Supplementary note: changes to a nanobody against the archaeal protein Alba, variant by variant

The target is the DNA/RNA-binding protein Alba from Nitrososphaerota, a member of a family of small archaeal proteins that associate with nucleic acids; the chain used may be one domain of it. The binder is a nanobody. All structures and outcomes here are computed, not measured: each reported effect rests on how a structure prediction model rates the interface. Whether any of these designs really binds is unknown.

Target sequence: MTSENSNKSNITEERNIIFIGTKPIMSYVSATLTQLSTRPSITIKARGKRITQAVDVSQMIVKRMDTVGYVISDVRISSDSLTSQDGKQRNVSNMEIDITKE

Starting nanobody sequence: QVQLQESGGGLVQPGGSLRLSCAASGSSFIIIVAGWYRQDPGKGRELVALINSGGNILYAGSVKGRFTISRDNAKNTVYLEMSSLKPEDTAVYYCNAIIQLSGGDIEEFWGQGTQVTVSS

Predicted complex (target, then binder):
């Protein structure tokens, strides 16, 4: 069965997503630079304490690429209620940062 | 540790060509992303070109079609072939690399810069 949702896939495929995890910060910077070599935009996503690192990555990208026309075009924040491995309910902050070529 | 050394700069007439080289030396390392930046007096450094380990390339709009970046992984060297040079290309050109070191750390390195002057 082949998928028929090419329009929805096209919108999703036009936005590369980098999830900030436990790798060194320059890993995310290099990945972002690599994706922007082939894409007009990228979204950096992070949860909880990784949000600071997402902001750091986004700033390192924009500052070096601002003369090429890349800017932060949107920032979205939200909160989820999740059950931790210890069984407690916890609120977890989310952040998405869009970097787009104007 | 790791050092980047640019070479190939100089004085050239408008319409001329130059080839810049950036040699990385030091202990065992892997170049993840490399590139060239340039700086006019009184301005910040602007991106000229980037190349990653997979061969994907990004050019600043002002140099696209005139400059070509490449890398030779065996020599740990990154090149910038510059053609159809214009006076506005006059700048100090800096090599930059994001490098994975033998201990697994990923760090950014800059060269000392090489002057390119395009003048009649």
């Amino acid at each position: 069965m082949t998928s028929e949702n090419s329009n929805k896939s096209n919108i999703t495929e036009e936005r590369n997503i980098i999830f900030i995890g436990t790798k060194p910060i320059m890993s995310y910077v290099s990945a972002t630079l690599t994706q922007l070599s082939t894409r007009p935009s990228i979204t950096i996503k992070a949860r909880g304490k990784r949000i600071t690192q997402a902001v750091d990555v986004s700033q390192m990208i924009v500052k070096r690429m601002d003369t090429v026309g890349y800017v932060i075009s949107d920032v979205r924040i939200s909160s989820d209620s999740l059950t931790s491995q210890d069984g407690k309910q916890r609120n977890v902050s989310n952040m998405e940062i869009d970097i787009t070529k104007e | 540790q790791v050092q980047l050394q640019e070479s190939g700069g100089g004085l050239v007439q408008p319409g001329g060509s130059l080839r810049l080289s950036c040699a990385a030396s030091g202990s065992s390392f892997i170049i993840i992303v490399a590139g060239w930046y340039r700086q006019d007096p009184g301005k910040g450094r602007e991106l000229v070109a980037l190349i990653n380990s997979g061969g994907n390339i990004l050019y600043a709009g002002s140099v696209k079609g005139r400059f070509t970046i490449s890398r030779d992984n065996a020599k740990n060297t990154v090149y910038l072939e510059m053609s159809s040079l214009k006076p506005e290309d006059t700048a100090v050109y800096y090599c930059n690399a994001i490098i994975q070191l033998s201990g697994g750390d990923i760090e950014e390195f800059w060269g000392q810069g090489t002057q390119v002057t395009v003048s009649s």

The site on Alba is mostly helical. One stretch offers Met26, Ser27, Val29, Ser30, Leu33, Thr34, Leu36, Ser37 and Thr38, and another offers Lys63, Arg64 and Met65. Loop residues Pro24, Thr67 and Val68 and strand residue Tyr70 complete it. The surface is therefore a mixture of greasy patches, small hydroxyl side chains and positive charge.

In the starting nanobody, CDR3 covers one end of this site. Ile98 rests on Met26 and Ser30, Ile106 on Met26 and Ser27, and Glu108 touches Met26 while forming a salt bridge with Arg64. In CDR1, Val33 meets Ser30. In CDR2, Leu50 lies against Leu33, Asn52 against Thr34, Asn56 against Thr38 and Leu58 against Ser37. Framework residues Tyr37, Glu46 and Leu47 reach Arg64, Thr67 and the Met65/Val68 pair, respectively. Below, "the reference" means the best design so far, and every variant is built from it and compared with it.

The first variant carries V33S in CDR1 and I106L in CDR3. It ranks far lower than the reference, which is kept. Val33 had been in contact with the target's Ser30, and Ile106 with Met26 and Ser27; the variant's pose is too uncertain to say what replaces them. Serine is smaller and more polar than valine, which may cost greasy contact, but the two changes cannot be separated.

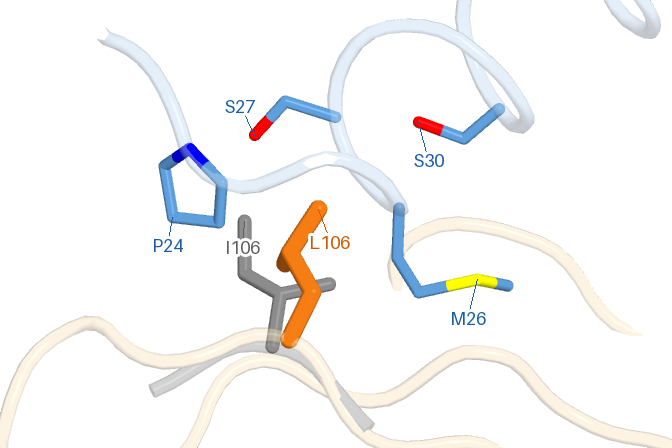
Close-up of I106L laid onto the earlier design's pose, with the old side chain in gray, the new one in orange and the target's Pro24, Met26, Ser27 and Ser30 in blue. The close-ups each come from a single predicted structure, whose polar contacts are dashed; the text goes by what most predictions agree on, which may be fewer bonds.

The next variant combines L50M in CDR2 with I106W in CDR3. It comes out behind in the prediction, and the reference stays. Leu50 had sat against the target's Leu33, and Ile106 against Met26 and Ser27. No reliable pose exists for the pair. Tryptophan is much larger than isoleucine and may not fit beside Met26 and Ser27, though the methionine could also contribute.

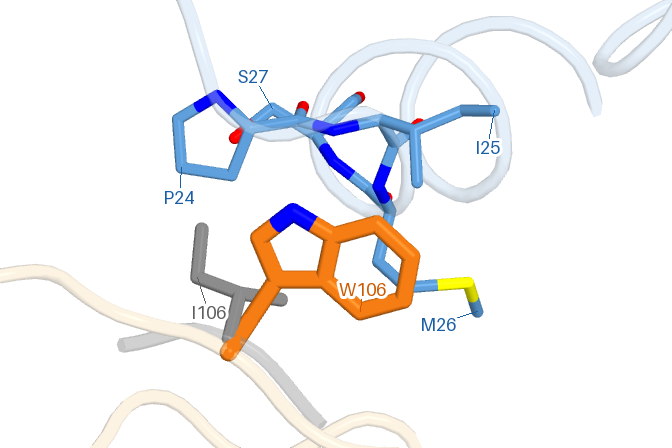
Close-up of I106W laid onto the earlier design's pose, with the target's Pro24, Ile25, Met26 and Ser27.

V33L and I106H are then made together. This variant is much less likely to bind, by the model, and is not carried forward. The residues replaced are the same CDR1 contact to Ser30 and CDR3 contact to Met26 and Ser27, and the new arrangement is again unresolved. Histidine is more polar than isoleucine, a plausible drawback next to methionine, but the bulkier leucine may share the blame.

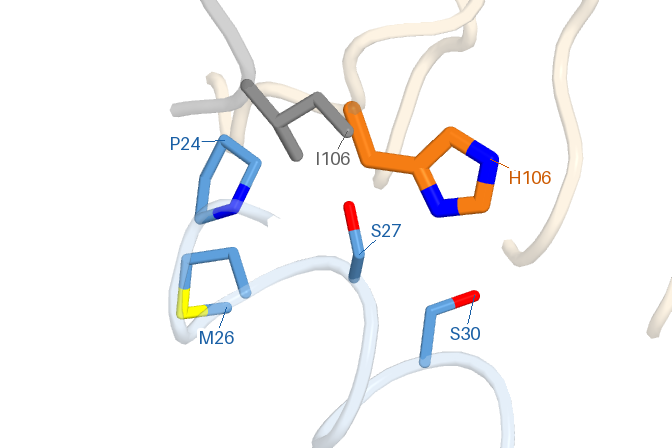
Close-up of I106H, with the target's Pro24, Met26, Ser27 and Ser30.

The following variant has I30T in CDR1 and I106V in CDR3. It comes out ahead in the prediction and becomes the new reference, with both changes carried forward. Residue 30 has no steady contact with Alba before or after. Val106 keeps the contacts of Ile106 to Met26 and Ser27, so a slightly smaller greasy side chain appears to be tolerated there. Which change brings the gain is not resolved.

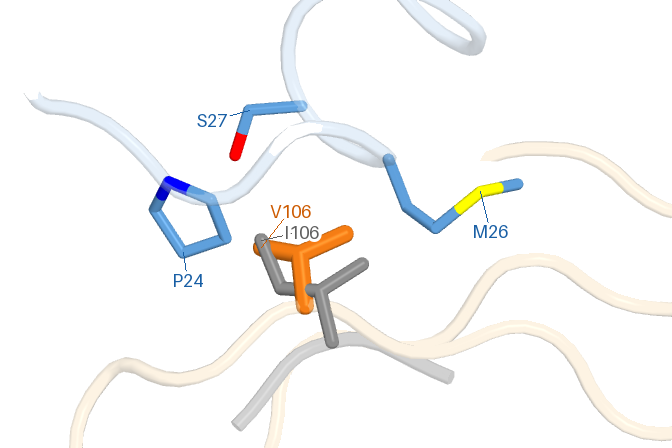
Close-up of I106V, with the target's Pro24, Met26 and Ser27.

G104D and V106Q, both in CDR3, make up the next variant. It ranks worse, and the reference is unchanged. Gly104 had only grazed the target's Pro24, and Asp104 finds no steady partner. Gln106 trades the Met26 contact for Lys23 and a hydrogen bond to Ser27. The whole pose moves: Asn52 gains hydrogen bonds to Ser30, while Tyr37 loses Arg64, Ile98 loses Ser30 and Glu108 loses Met26. The new polar bonds seemingly do not repay the lost contacts, though the share of each change is unknown.

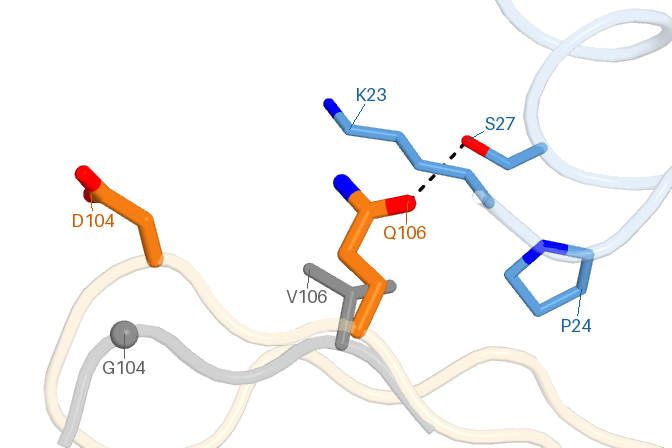
Close-up of V106Q and G104D, the old binder laid onto the new pose, with the target's Lys23, Pro24 and Ser27.

A single change in CDR1, I32L, follows. It is expected to help, and it enters the reference. Ile32 had brushed Ser30 on the target; Leu32 makes a fuller contact with it, and Leu58 in CDR2 additionally reaches Val68. The two side chains are equally greasy and differ only in shape, so the gain probably reflects a better fit.

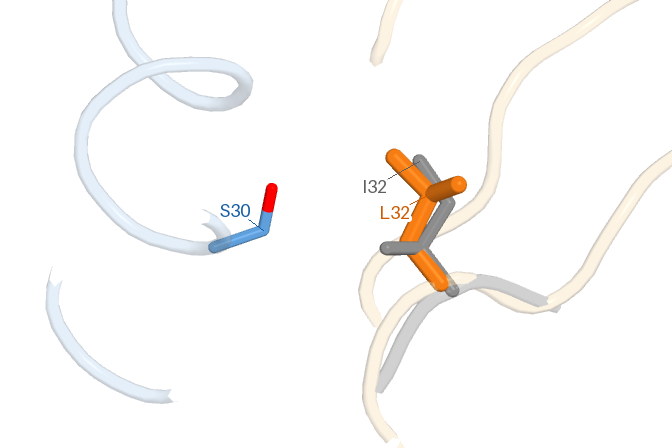
Close-up of I32L, with the target's Ser30.

V33P, also in CDR1, is tried alone. It ranks far lower, and the reference stays. Val33 had been in contact with Ser30, whereas the proline variant has no dependable pose. Proline restricts the backbone, so a likely explanation is that it disturbs the shape of the loop.

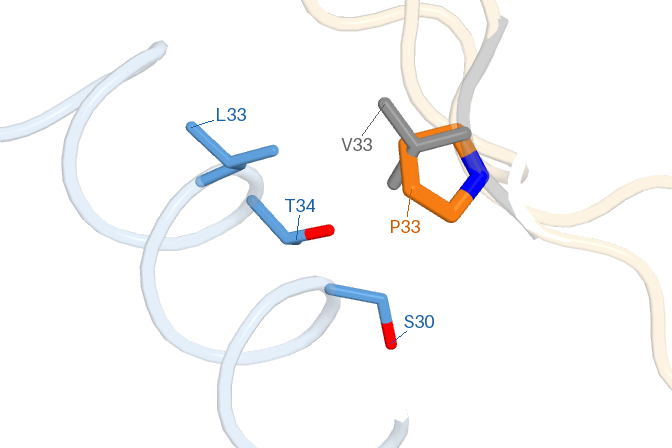
Close-up of V33P laid onto the earlier design's pose, with the target's Ser30, Leu33 and Thr34.

V106H puts histidine at the CDR3 position again, this time by itself. It is expected to hurt badly and is dropped. Val106 had touched the target's Pro24, Met26 and Ser27; His106 keeps the last two but loses Pro24. Elsewhere, Leu32 loses Ser30 and Leu50 loses Leu33, while Asn52 gains a hydrogen bond to Ser37. The more polar ring seems a poor replacement for valine against Pro24 and Met26.

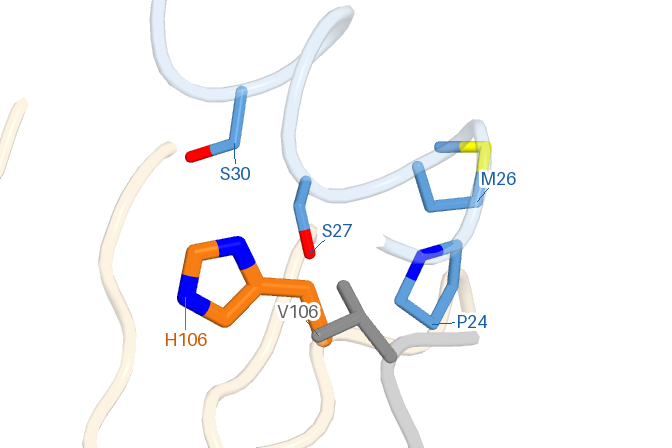
Close-up of V106H, with the target's Pro24, Met26, Ser27 and Ser30.

Two CDR3 changes, L101F and E108D, come next. The variant ranks far higher than the reference and replaces it, carrying both forward. Residue 101 has no steady contact with Alba in either form. Asp108 preserves what Glu108 did, touching Met26 and pairing with Arg64, so the negative charge is retained on a shorter side chain. Asn96 gains a hydrogen bond to Arg64 and Val33 gains Leu33, while Leu50 loses Leu33 and Leu58 loses Met65. The contacts do not show which change matters more.

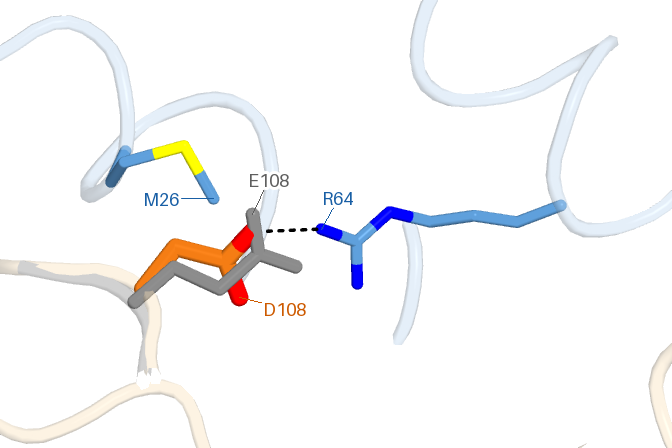
Close-up of E108D, with the target's Met26 and Arg64.

N96Q and D108Y then alter both CDR3 partners of Arg64. The variant is far less likely to bind, by the model, and the reference is retained. Asn96 had supplied a hydrogen bond to that arginine, and Asp108 a salt bridge as well as contact with Met26. The new pose is not trustworthy, but tyrosine carries no negative charge to pair with Arg64, which may explain much of the drop. The longer glutamine could also matter.

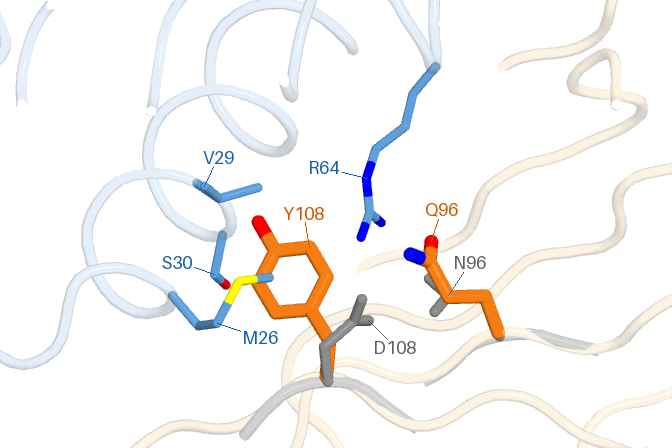
Close-up of D108Y and N96Q laid onto the earlier design's pose, with the target's Met26, Val29, Ser30 and Arg64.

L58I in CDR2 is paired with I98F in CDR3. The result ranks worse than the reference, which stands. Ile58 keeps Ser37 but loses Val68. Phe98 reaches further than Ile98, adding Val29, Leu33 and Arg64 to Met26 and Ser30. Yet Leu32 loses Ser30, and the backbone of Leu47 loses its hydrogen bond to Thr67. The larger aromatic ring may gain its contacts at its neighbors' expense, though L58I could be responsible.

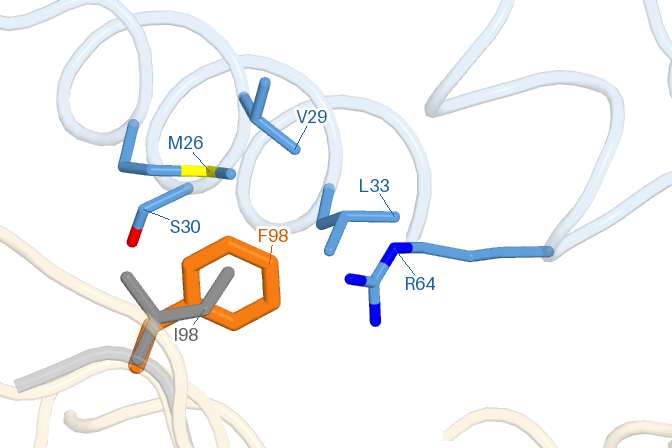
Close-up of I98F, with the target's Met26, Val29, Ser30, Leu33 and Arg64.

V106L and D108W come together in CDR3. The prediction places this variant far behind, and neither change is kept. Val106 had rested on Pro24, Met26 and Ser27, and Asp108 had bridged to Arg64 beside Met26. What the new side chains do is unclear from the model. Tryptophan removes the negative charge and adds much bulk, a probable handicap, but leucine's part is unknown.

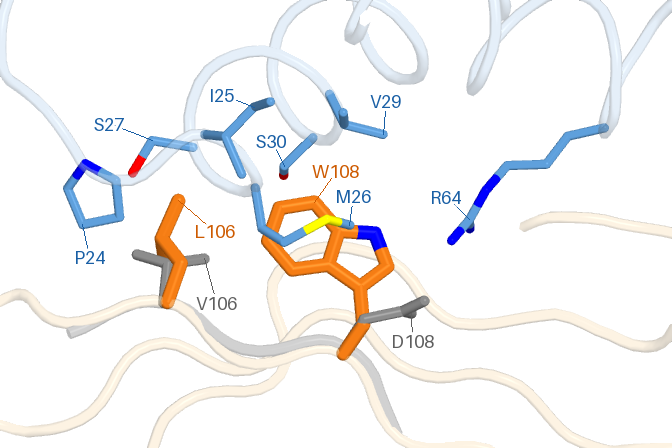
Close-up of D108W and V106L laid onto the earlier design's pose, with the target's Pro24, Ile25, Met26, Ser27, Val29, Ser30 and Arg64.

L32M revisits CDR1 with one change. It ranks about level with the reference, which is left as it was. Leu32 makes a full contact with Ser30, and Met32 only a glancing one. Methionine is also greasy and of similar size, which may be why so little changes.

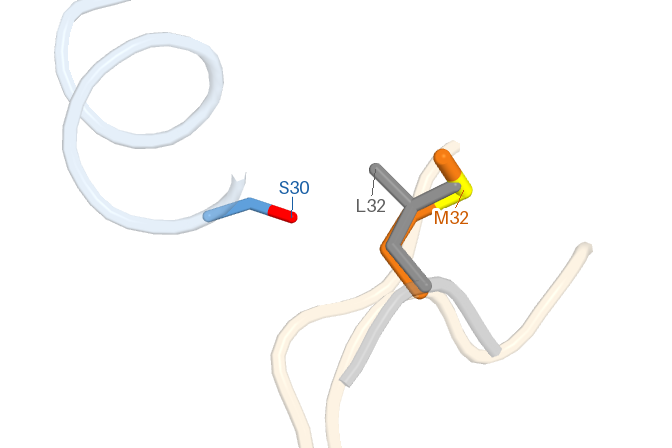
Close-up of L32M, with the target's Ser30.

V33P returns alongside I98F. The pair ranks far worse, and the reference holds. Val33 had met Ser30 and Leu33, and Ile98 had met Met26 and Ser30; in the shifted pose neither new residue has a steady contact. Leu50 gains Leu33, but Leu32 loses Ser30. The rigid proline is a reasonable suspect, since it also does badly alone, while the effect of phenylalanine stays hidden.

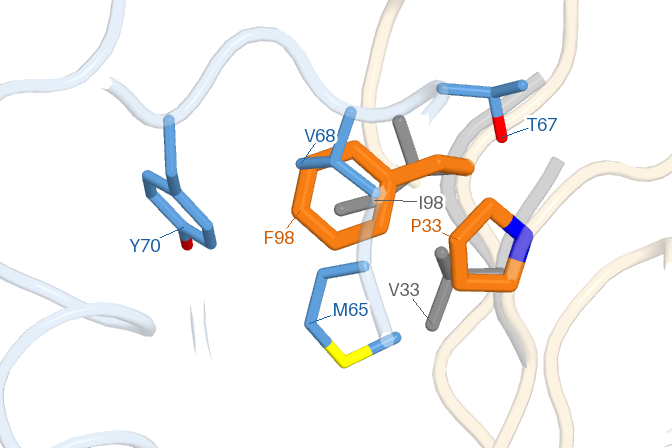
Close-up of I98F and V33P, the old binder laid onto the new pose, with the target's Met65, Thr67, Val68 and Tyr70.

D108W is now tested without a companion. It is expected to hurt severely, and Asp108 remains in the reference. The aspartate had contacted Met26 and formed the salt bridge with Arg64; the variant yields no reliable pose. Here the loss belongs to one change, and the missing negative charge and the added bulk are both likely contributors.

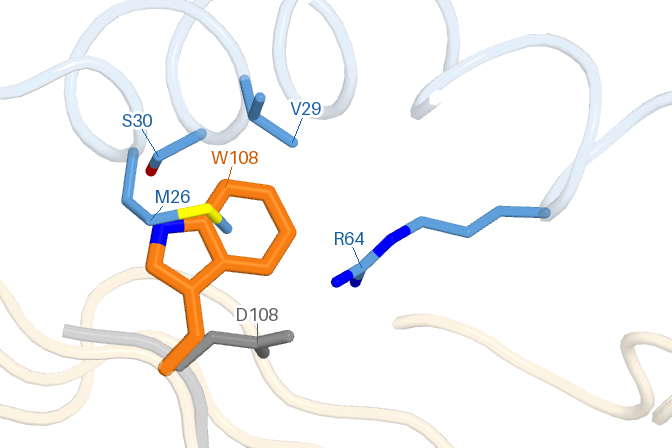
Close-up of D108W laid onto the earlier design's pose, with the target's Met26, Val29, Ser30 and Arg64.

V33L in CDR1 is joined with V106N in CDR3. This variant falls far behind in the prediction and is set aside. Val33 had been in contact with Ser30 and Leu33, and Val106 with Pro24, Met26 and Ser27; the replacements have no settled position. Asparagine is polar where valine is greasy, a plausible weakness near Pro24 and Met26, but the larger leucine may be at fault too.

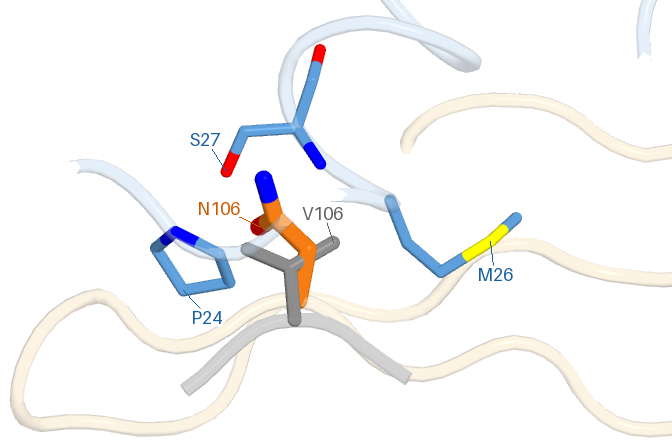
Close-up of V106N laid onto the earlier design's pose, with the target's Pro24, Met26 and Ser27.

I57F in CDR2 and I98V in CDR3 form another pair. It ranks far lower, and the reference is not replaced. Phe57 grazes Ser37 just as Ile57 did, and Val98 still touches Met26 and Ser30; Leu47 even gains Met65. These contacts do not explain the size of the drop, and the two changes are not separated.

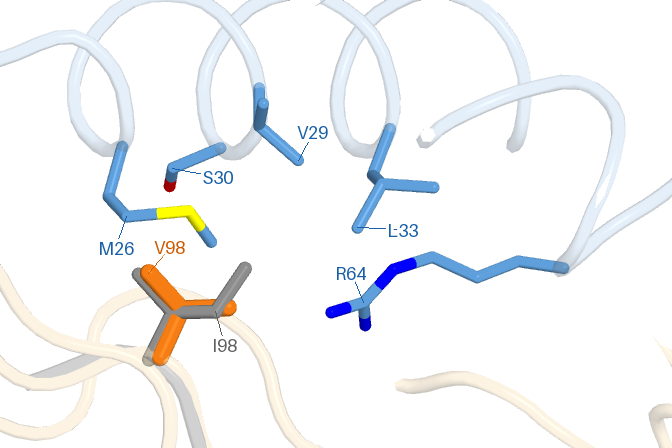
Close-up of I98V, with the target's Met26, Val29, Ser30, Leu33 and Arg64.

The best design overall is therefore the reference formed by L101F and E108D on top of I30T, I106V and I32L. It ranks far better than the starting nanobody, and its predicted interface is confident.

Final nanobody sequence: QVQLQESGGGLVQPGGSLRLSCAASGSSFTILVAGWYRQDPGKGRELVALINSGGNILYAGSVKGRFTISRDNAKNTVYLEMSSLKPEDTAVYYCNAIIQFSGGDVEDFWGQGTQVTVSS

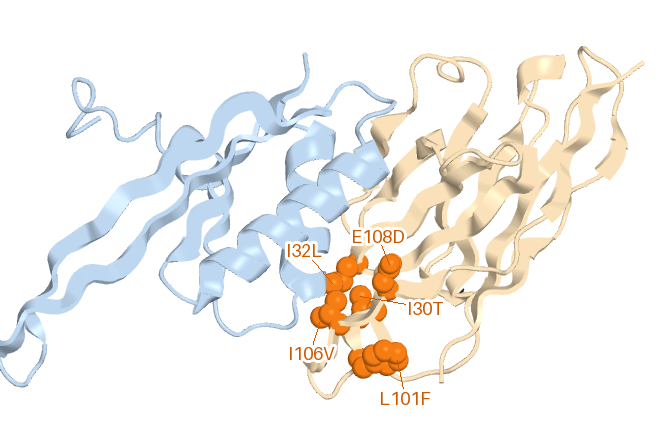
The whole final complex, with the target in pale blue, the binder in pale orange and the side chains that differ from the start as orange spheres.

For this site on Alba, the predictions favor a negative charge at position 108, facing Arg64 and Met26. Aspartate and glutamate both keep the salt bridge, while tryptophan alone does great harm and tyrosine fails in company with N96Q. Asn96 adds a hydrogen bond to the same arginine and is best left alone, though its own weight is untested. Position 106 calls for a compact, greasy side chain against Pro24, Met26 and Ser27: valine and isoleucine serve, histidine is harmful by itself, and leucine, tryptophan, glutamine and asparagine appear only in losing pairs. At position 33, valine suits Ser30 and Leu33. Proline is to be avoided, and serine and leucine are doubtful. Position 32 favors leucine over isoleucine, with methionine about equal. Ile98 is the safest choice beside Met26 and Ser30, since phenylalanine and valine both accompany losses, albeit never alone. The gains that came with I30T and L101F remain unassigned, as neither residue steadily touches the target.